Side-chain changes in a minibinder against a bacterial haloacid dehalogenase

The binder covers a mostly helical surface of its target, a bacterial haloacid dehalogenase. Two target helices and a short loop form the centre of this surface, and further loops and a stretch of strand, rich in acidic residues, lie along one edge. The binder, a 70-residue miniprotein, meets it with its first two helices.

Target sequence: MTNFDSIVFDLDGTLWDTTPACAVAWNDVLAKHGIPYRHITADDVQLVTGKPHDLCIRETFSDLSEEQIRLLIDDTAVEDNAAITRLGGTIYEGVTEGLRRLKERYRLFIVSNCQSGYIETFYAFSNLGELFEDCECFGNTAESKDRNLARVIQRNGLQRPIMVGDAAGDEAAARACRIPFAFVTYGFGTSLAPDFTYHSFPELTGALLAM

Starting binder sequence: VAAFFIAELLQAALRNRGSRAARIRGTRGVLAQIERFLDFAERTGAPPEEIRELREVRRQLRELLAELER

The predicted pose of the binder on its target:
Amino acid sequence: MTNFDSIVFDLDGTLWDTTPACAVAWNDVLAKHGIPYRHITADDVQLVTGKPHDLCIRETFSDLSEEQIRLLIDDTAVEDNAAITRLGGTIYEGVTEGLRRLKERYRLFIVSNCQSGYIETFYAFSNLGELFEDCECFGNTAESKDRNLARVIQRNGLQRPIMVGDAAGDEAAARACRIPFAFVTYGFGTSLAPDFTYHSFPELTGALLAM
Amino acid sequence: VAAFFIAELLQAALRNRGSRAARIRGTRGVLAQIERFLDFAERTGAPPEEIRELREVRRQLRELLAELER
């Protein structure tokens, strides 16, 4: 008897990092409007990732005029999605191989706060979609991560799921659903009291396969 | 917007092997993404060929969704 029978992953900060594509989008919008500015890096985007989009732009570009900030907010909201779809993201080290190994022992799922179609963009870019039985996101339901996690658990009949994520929102969703939480440290956020902590996806993979 | 992944997004929807409900959800997600790209391309005056390709993928996704919901 295994400790778990299924794994529910968060996406951003857990399986891949799309902040390089967002940085491209933000630099392209600056150039499009002729706004001289410093080069925006993926690290700059990571510092604000998780905030509402308008706050991300206002904090990053706080020294620009209000008119310029509003132009950036409007255009980057669209260009982020376009850039991510065009460029994809950086799949974290060991994720591709790890997911294929985990699929042999576990049912795999994704729950994310993303917009509709974003998980499918990850599937198309990574060619890993066949490994996942189901997914859910905020854009589909307009509901919080804990409610979407509960939906996936219930409609798939998951008996012993574990949530894997990189941020406090993932931990809170796992707690609300009364399931274990595995925190990965390589992403964007923090966790207060995870049940497990792993410093790489290969480490997570090895641990879950040993259970 | 130049979309390297338009054909791959369509293929992801077509290759989905989940339950009928999961396939409907996935197809709706991809369609929403294509709609966003098409809206942006039309507002910014993208090349007519890009707009035509996006409209064709939208059409195929709508047909797939209608078949799945039958």

In the starting model, the binder's second helix runs past the target loop from Gln115 to Gly117 and sets two phenylalanines against the target helix spanning Val78 to Thr85. Its first helix lies near the target's Thr121 and Ala124. All structures and effects here are computational: a prediction, rather than an assay, decides how each variant fares. Each variant carries one change and is compared with the incumbent, the best design up to that point.

1. The first variant changes the binder's alanine 22 to aspartate. Ala22, in the second helix, only grazes the target's Glu133 and Asp134. The predicted outcome is a large loss of affinity, and the starting design remains the incumbent. The variant has no reliably modelled binding position, so its contacts are unknown. A carboxylate beside two acidic residues may be repelled, and aspartate also supports a helix less well than alanine does.

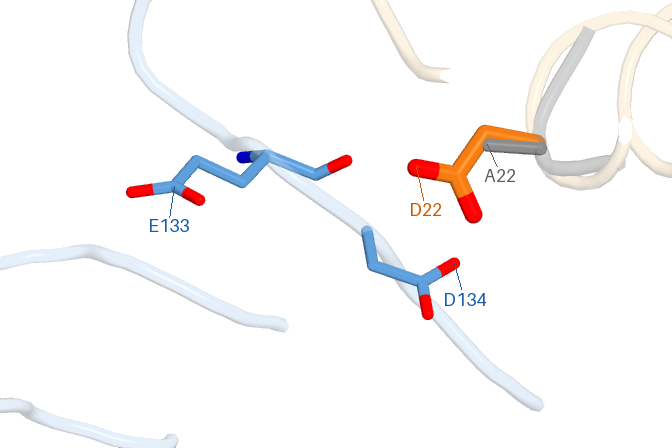
Alanine 22 to aspartate, laid onto the earlier design's pose beside the target's Glu133 and Asp134, with the old side chain gray, the new one orange and target residues blue. These views use one predicted model apiece and draw its polar contacts as dashes; a bond that most other predictions lack is treated as absent in the text.

2. In the binder's first helix, leucine 9 is changed to aspartate. Leu9 packs against the target's Thr121. Predicted binding stays about level, and the leucine is retained. Asp9 only brushes the target's Ala124, while binder Ala13 comes to rest on Tyr123 and Ala124. Three other contacts lapse: binder Ala12 with Ala124, binder Phe37 with Thr85, and the salt bridge from binder Arg15 to Glu130. The first helix seems able to settle differently, with new packing perhaps making up for the old.

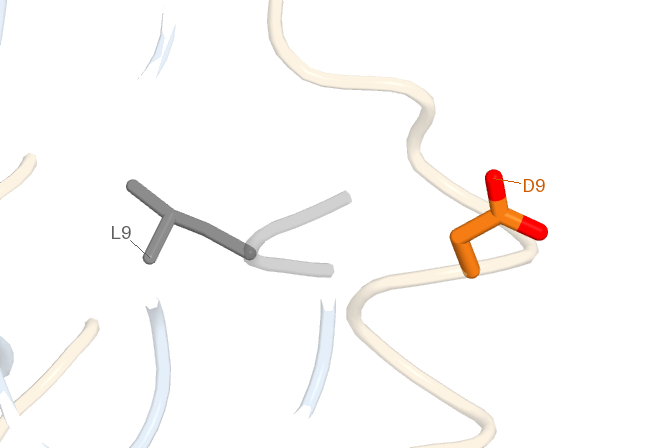
Leucine 9 to aspartate, with the old binder laid onto the new pose and no target residue near enough to be drawn.

3. This variant changes arginine 43 to isoleucine in the binder's second helix. Arg43 makes only glancing contact with the target's Val78. Interaction with the target is predicted to be disfavoured, and the change is dropped. The model cannot place the variant with confidence. So faint an original contact does not explain the loss, though a β-branched, nonpolar residue may suit this helical position less well than a flexible, charged one.

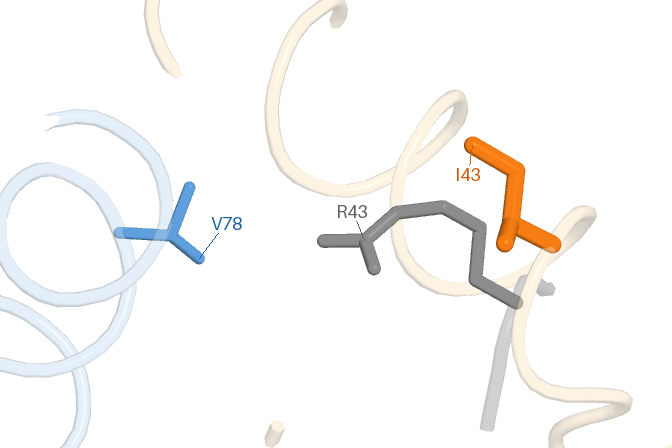
Arginine 43 to isoleucine, shown with the target's Val78.

4. The binder's glutamine 33 is changed to arginine. Gln33, in the second helix, forms a hydrogen bond to the target's Thr121. Computed affinity goes down sharply, so the incumbent stands. No dependable bound arrangement emerges. The position lies between the target's short loop and the two helices, and a long side chain ending in a charge probably finds too little room or too little water there.

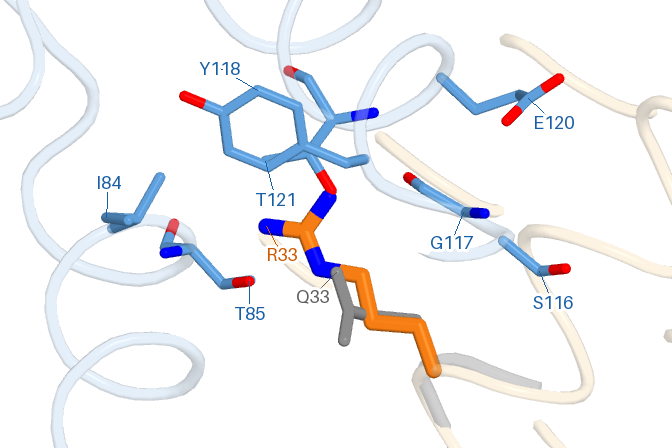
Glutamine 33 to arginine, laid onto the earlier design's pose among the target's Ile84, Thr85, Ser116, Gly117, Tyr118, Glu120 and Thr121.

5. Farther along the same binder helix, threonine 44 is changed to glutamate. Thr44 is just within reach of the target's Lys32. Bearing this substitution, the binder is expected to bind with about the same strength, and Thr44 stays. Glu44 makes no lasting contact with the target. Opposite charges at the rim of an interface need not pair, since both can remain comfortably hydrated.

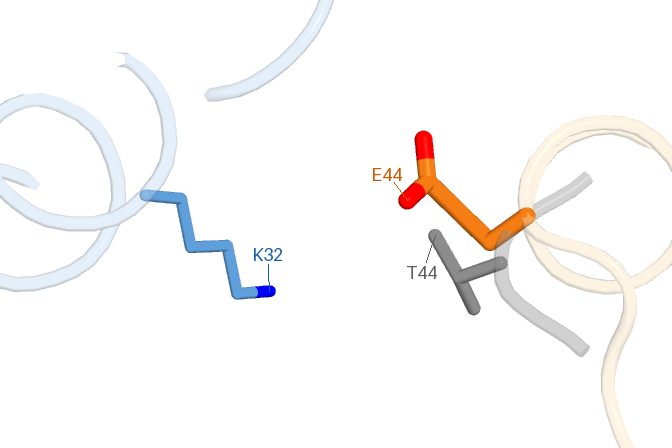
Threonine 44 to glutamate, shown with the target's Lys32.

6. Near the binder's amino terminus, phenylalanine 4 is changed to histidine. Phe4 sits in a loop and has no consistent contact with the target. The histidine-containing sequence is predicted to bind about as tightly as the incumbent and does not replace it. His4 also stays clear of the target, which probably accounts for the tolerance. Binder Arg15 loses its salt bridge to Glu130 and binder Phe37 its packing on Thr85, suggesting that neither contact is essential.

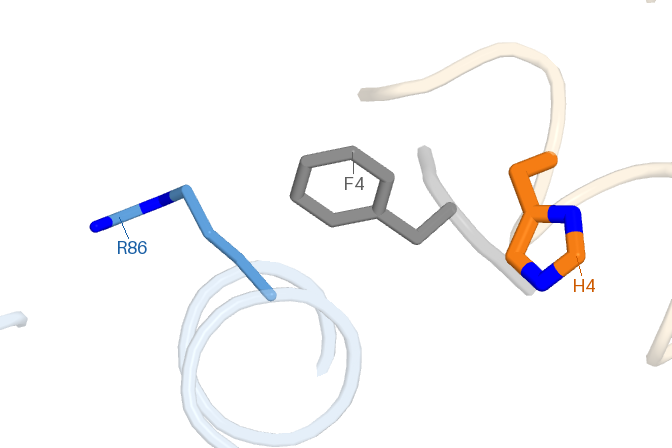
Phenylalanine 4 to histidine, shown with the target's Arg86.

7. The binder's alanine 22 is now changed to glycine, removing the methyl group that skirts the target's Glu133 and Asp134. The prediction is a large loss of affinity, and alanine is kept. The bound position is again uncertain. Glycine has neither charge nor bulk, so repulsion cannot account for both results at this site. Glycine and aspartate are both poorer helix formers than alanine, and a plausible shared explanation is that Ala22 steadies this part of the second helix.

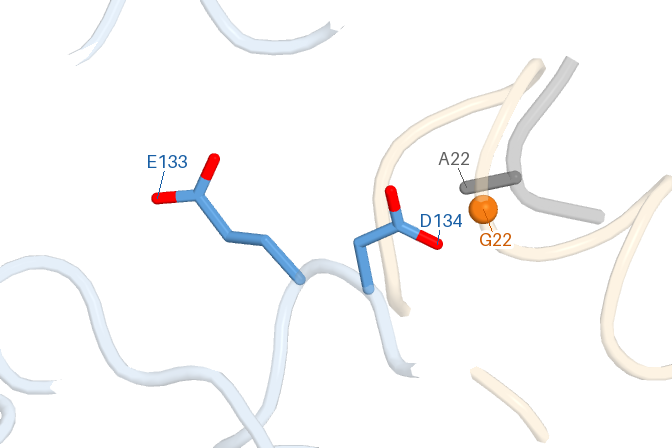
Alanine 22 to glycine, shown with the target's Glu133 and Asp134.

8. This variant changes the binder's glycine 29 to tyrosine. Gly29, in the second helix, makes a backbone-to-backbone hydrogen bond with the target's Gly117. Modelled binding drops steeply, leaving the incumbent in place. The model finds no convincing way to seat the variant. Two glycines allow their main chains to approach very closely, and an aromatic ring would probably wedge them apart.

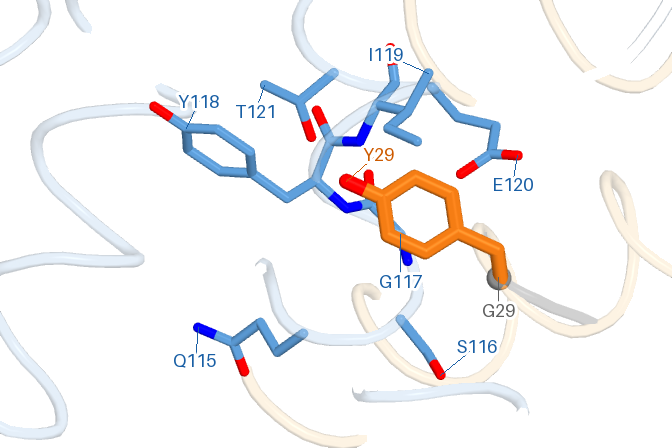
Glycine 29 to tyrosine, laid onto the earlier design's pose against the target's residues from Gln115 to Thr121.

9. In the binder's second helix, phenylalanine 40 is changed to tyrosine. Phe40 rests on the target's Val78 and Glu79. Interaction with the target is predicted to be favoured, and this variant becomes the incumbent. Tyr40 keeps both packing contacts, adds one with Asp75, and forms hydrogen bonds to the target's Lys32 and Glu79, although binder Arg15 loses its salt bridge to Glu130. Tyrosine appears to suit a nonpolar patch bordered by charges: the ring covers the patch while the hydroxyl reaches the border.

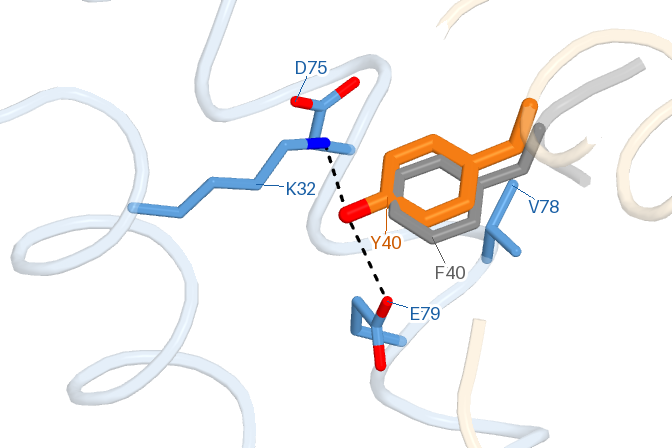
Phenylalanine 40 to tyrosine, shown with the target's Lys32, Asp75, Val78 and Glu79.

10. With Tyr40 now in place, the binder's glutamate 8 is changed to arginine. Glu8, in the first helix, lightly touches the target's Ala124. Computed affinity holds steady, and the change is not carried forward. Arg8 packs against Ala124 and Phe125 and donates a hydrogen bond to the Ala124 backbone. These added contacts may only repay the cost of immobilising a long side chain and stripping away some of its water.

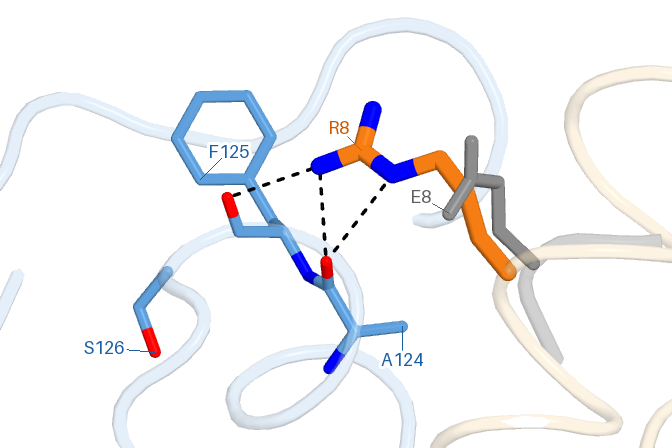
Glutamate 8 to arginine, shown with the target's Ala124, Phe125 and Ser126.

11. The binder's glutamine 33 is changed to glutamate. In the incumbent, Gln33 forms hydrogen bonds to the target's Asn81, Thr121 and the backbone of Gly117, and lies against Asn81 and Gly117. With this substitution, the binder is expected to bind far less strongly, so Gln33 is retained. Its placement on the target becomes unreliable. Glutamate is nearly the same shape as glutamine, but it is charged and lacks the amide's hydrogen-bond donor. Taken with the arginine result, this suggests that the site tolerates charge of either sign poorly.

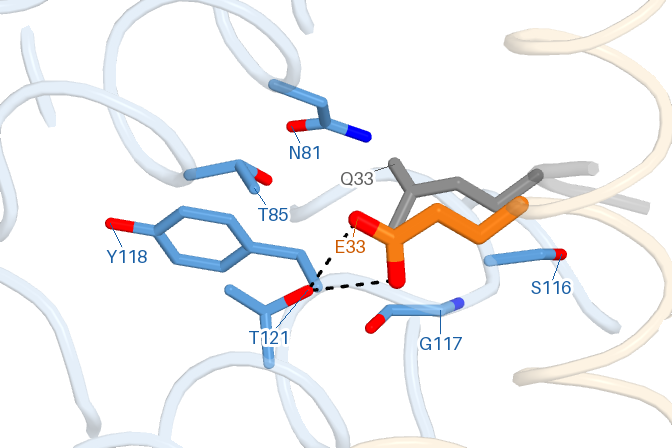
Glutamine 33 to glutamate, shown with the target's Asn81, Thr85, Ser116, Gly117, Tyr118 and Thr121.

12. This variant changes the binder's phenylalanine 4 to methionine. In the model of the current incumbent, Phe4 leans on the target's Thr85. The methionine-containing sequence is predicted to bind with much the same tightness, and the incumbent is unchanged. Met4 has no persistent partner on the target. As with histidine, the result suggests that this loop position contributes little, even when its ring does reach the surface.

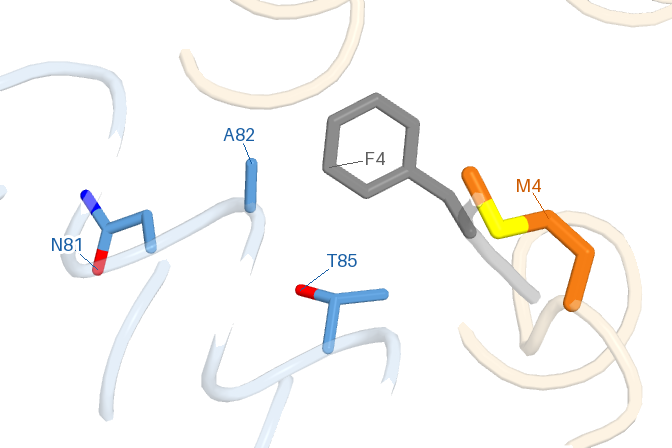
Phenylalanine 4 to methionine, shown with the target's Asn81, Ala82 and Thr85.

13. In the binder's second helix, arginine 36 is changed to lysine. Arg36 donates a hydrogen bond to the backbone of the target's Ser116. The predicted outcome is no appreciable change in affinity, and arginine stays. Lys36 gives up that bond and merely skims the target's Val78 and Gln115. The bond therefore seems dispensable, although the value of the positive charge, which both residues carry, remains untested.

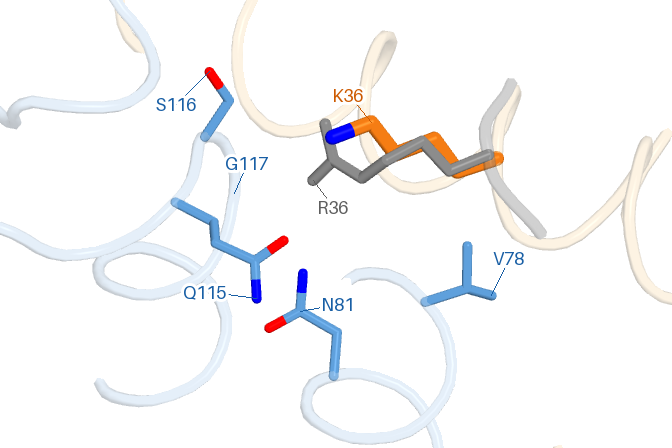
Arginine 36 to lysine, shown with the target's Val78, Asn81, Gln115, Ser116 and Gly117.

14. The binder's glycine 29 is changed to glutamate. In the incumbent, Gly29 makes light contact with the target's Ser116, Gly117 and Glu120. Predicted binding drops a long way, and the glycine is kept. The variant cannot be positioned with any assurance. Repulsion from Glu120 may contribute, but uncharged tyrosine also fares badly here, so lack of space is the likelier common cause.

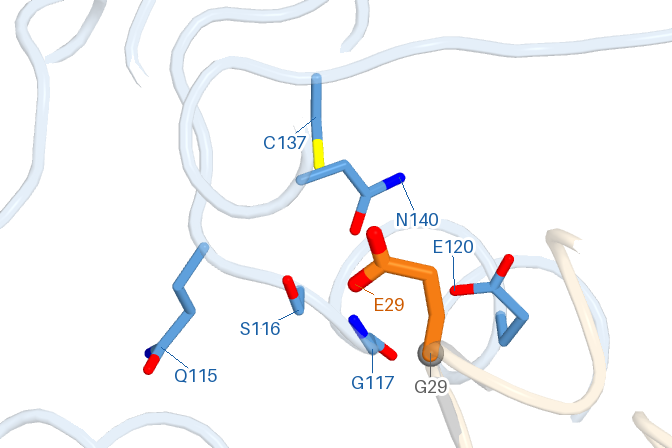
Glycine 29 to glutamate, laid onto the earlier design's pose near the target's Gln115, Ser116, Gly117, Glu120, Cys137 and Asn140.

15. This variant changes the binder's glutamine 33 to methionine, replacing the amide that hydrogen-bonds to the target's Asn81, Thr121 and Gly117 backbone. Interaction with the target is predicted to be strongly favoured, and the variant becomes the incumbent. Met33 makes none of those bonds and simply packs against Gly117. Elsewhere, binder Ala12 gains packing on Tyr123 and binder Arg15 a hydrogen bond to Asn127. The contacts alone do not explain so large a gain, but the series suggests a sheltered site where burying a charge is costly, a neutral amide is acceptable, and a flexible nonpolar chain fits best.

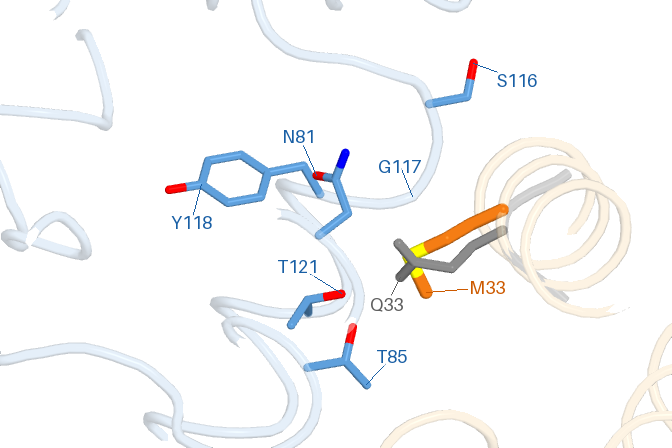
Glutamine 33 to methionine, shown with the target's Asn81, Thr85, Ser116, Gly117, Tyr118 and Thr121.

The best design overall carries two changes, phenylalanine 40 to tyrosine and glutamine 33 to methionine. It is predicted to bind far better than the starting design, and its interface is modelled with confidence.

Final binder sequence: VAAFFIAELLQAALRNRGSRAARIRGTRGVLAMIERFLDYAERTGAPPEEIRELREVRRQLRELLAELER

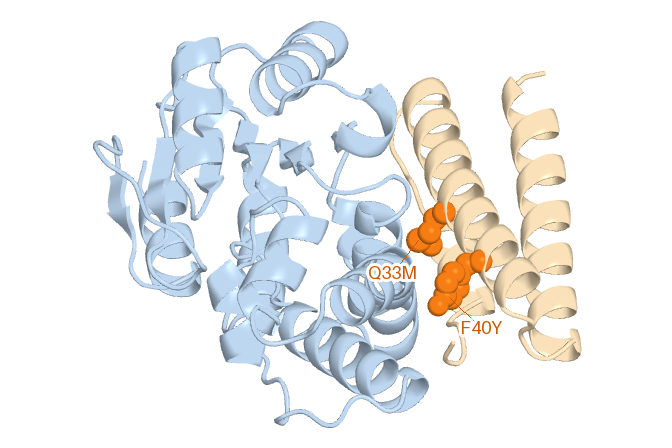
The whole final complex, with the target pale blue, the binder pale orange and the side chains that differ from the start shown as orange spheres.

The predictions favour an interface carried by the binder's second helix. Position 29 does best as glycine, close against the target's Gly117 backbone. Position 33 prefers an uncharged, flexible, nonpolar side chain, methionine being the best of those tried. Position 40 benefits from a ring that covers the target's Val78 and a hydroxyl that reaches Glu79. Alanine at 22 and arginine at 43 are worth keeping despite their slight contacts. In the final model, binder Phe37 also packs on Val78, Asn81 and Ala82, binder Val30 rests on Glu120, and binder Arg25 pairs with Asp134, but none of these three is tested by substitution.

Binder positions 4, 8, 9, 36 and 44 accept the changes tried with little predicted effect. What the predictions warn against is added bulk at 29, charge of either sign at 33, poor helix formers at 22 and isoleucine at 43.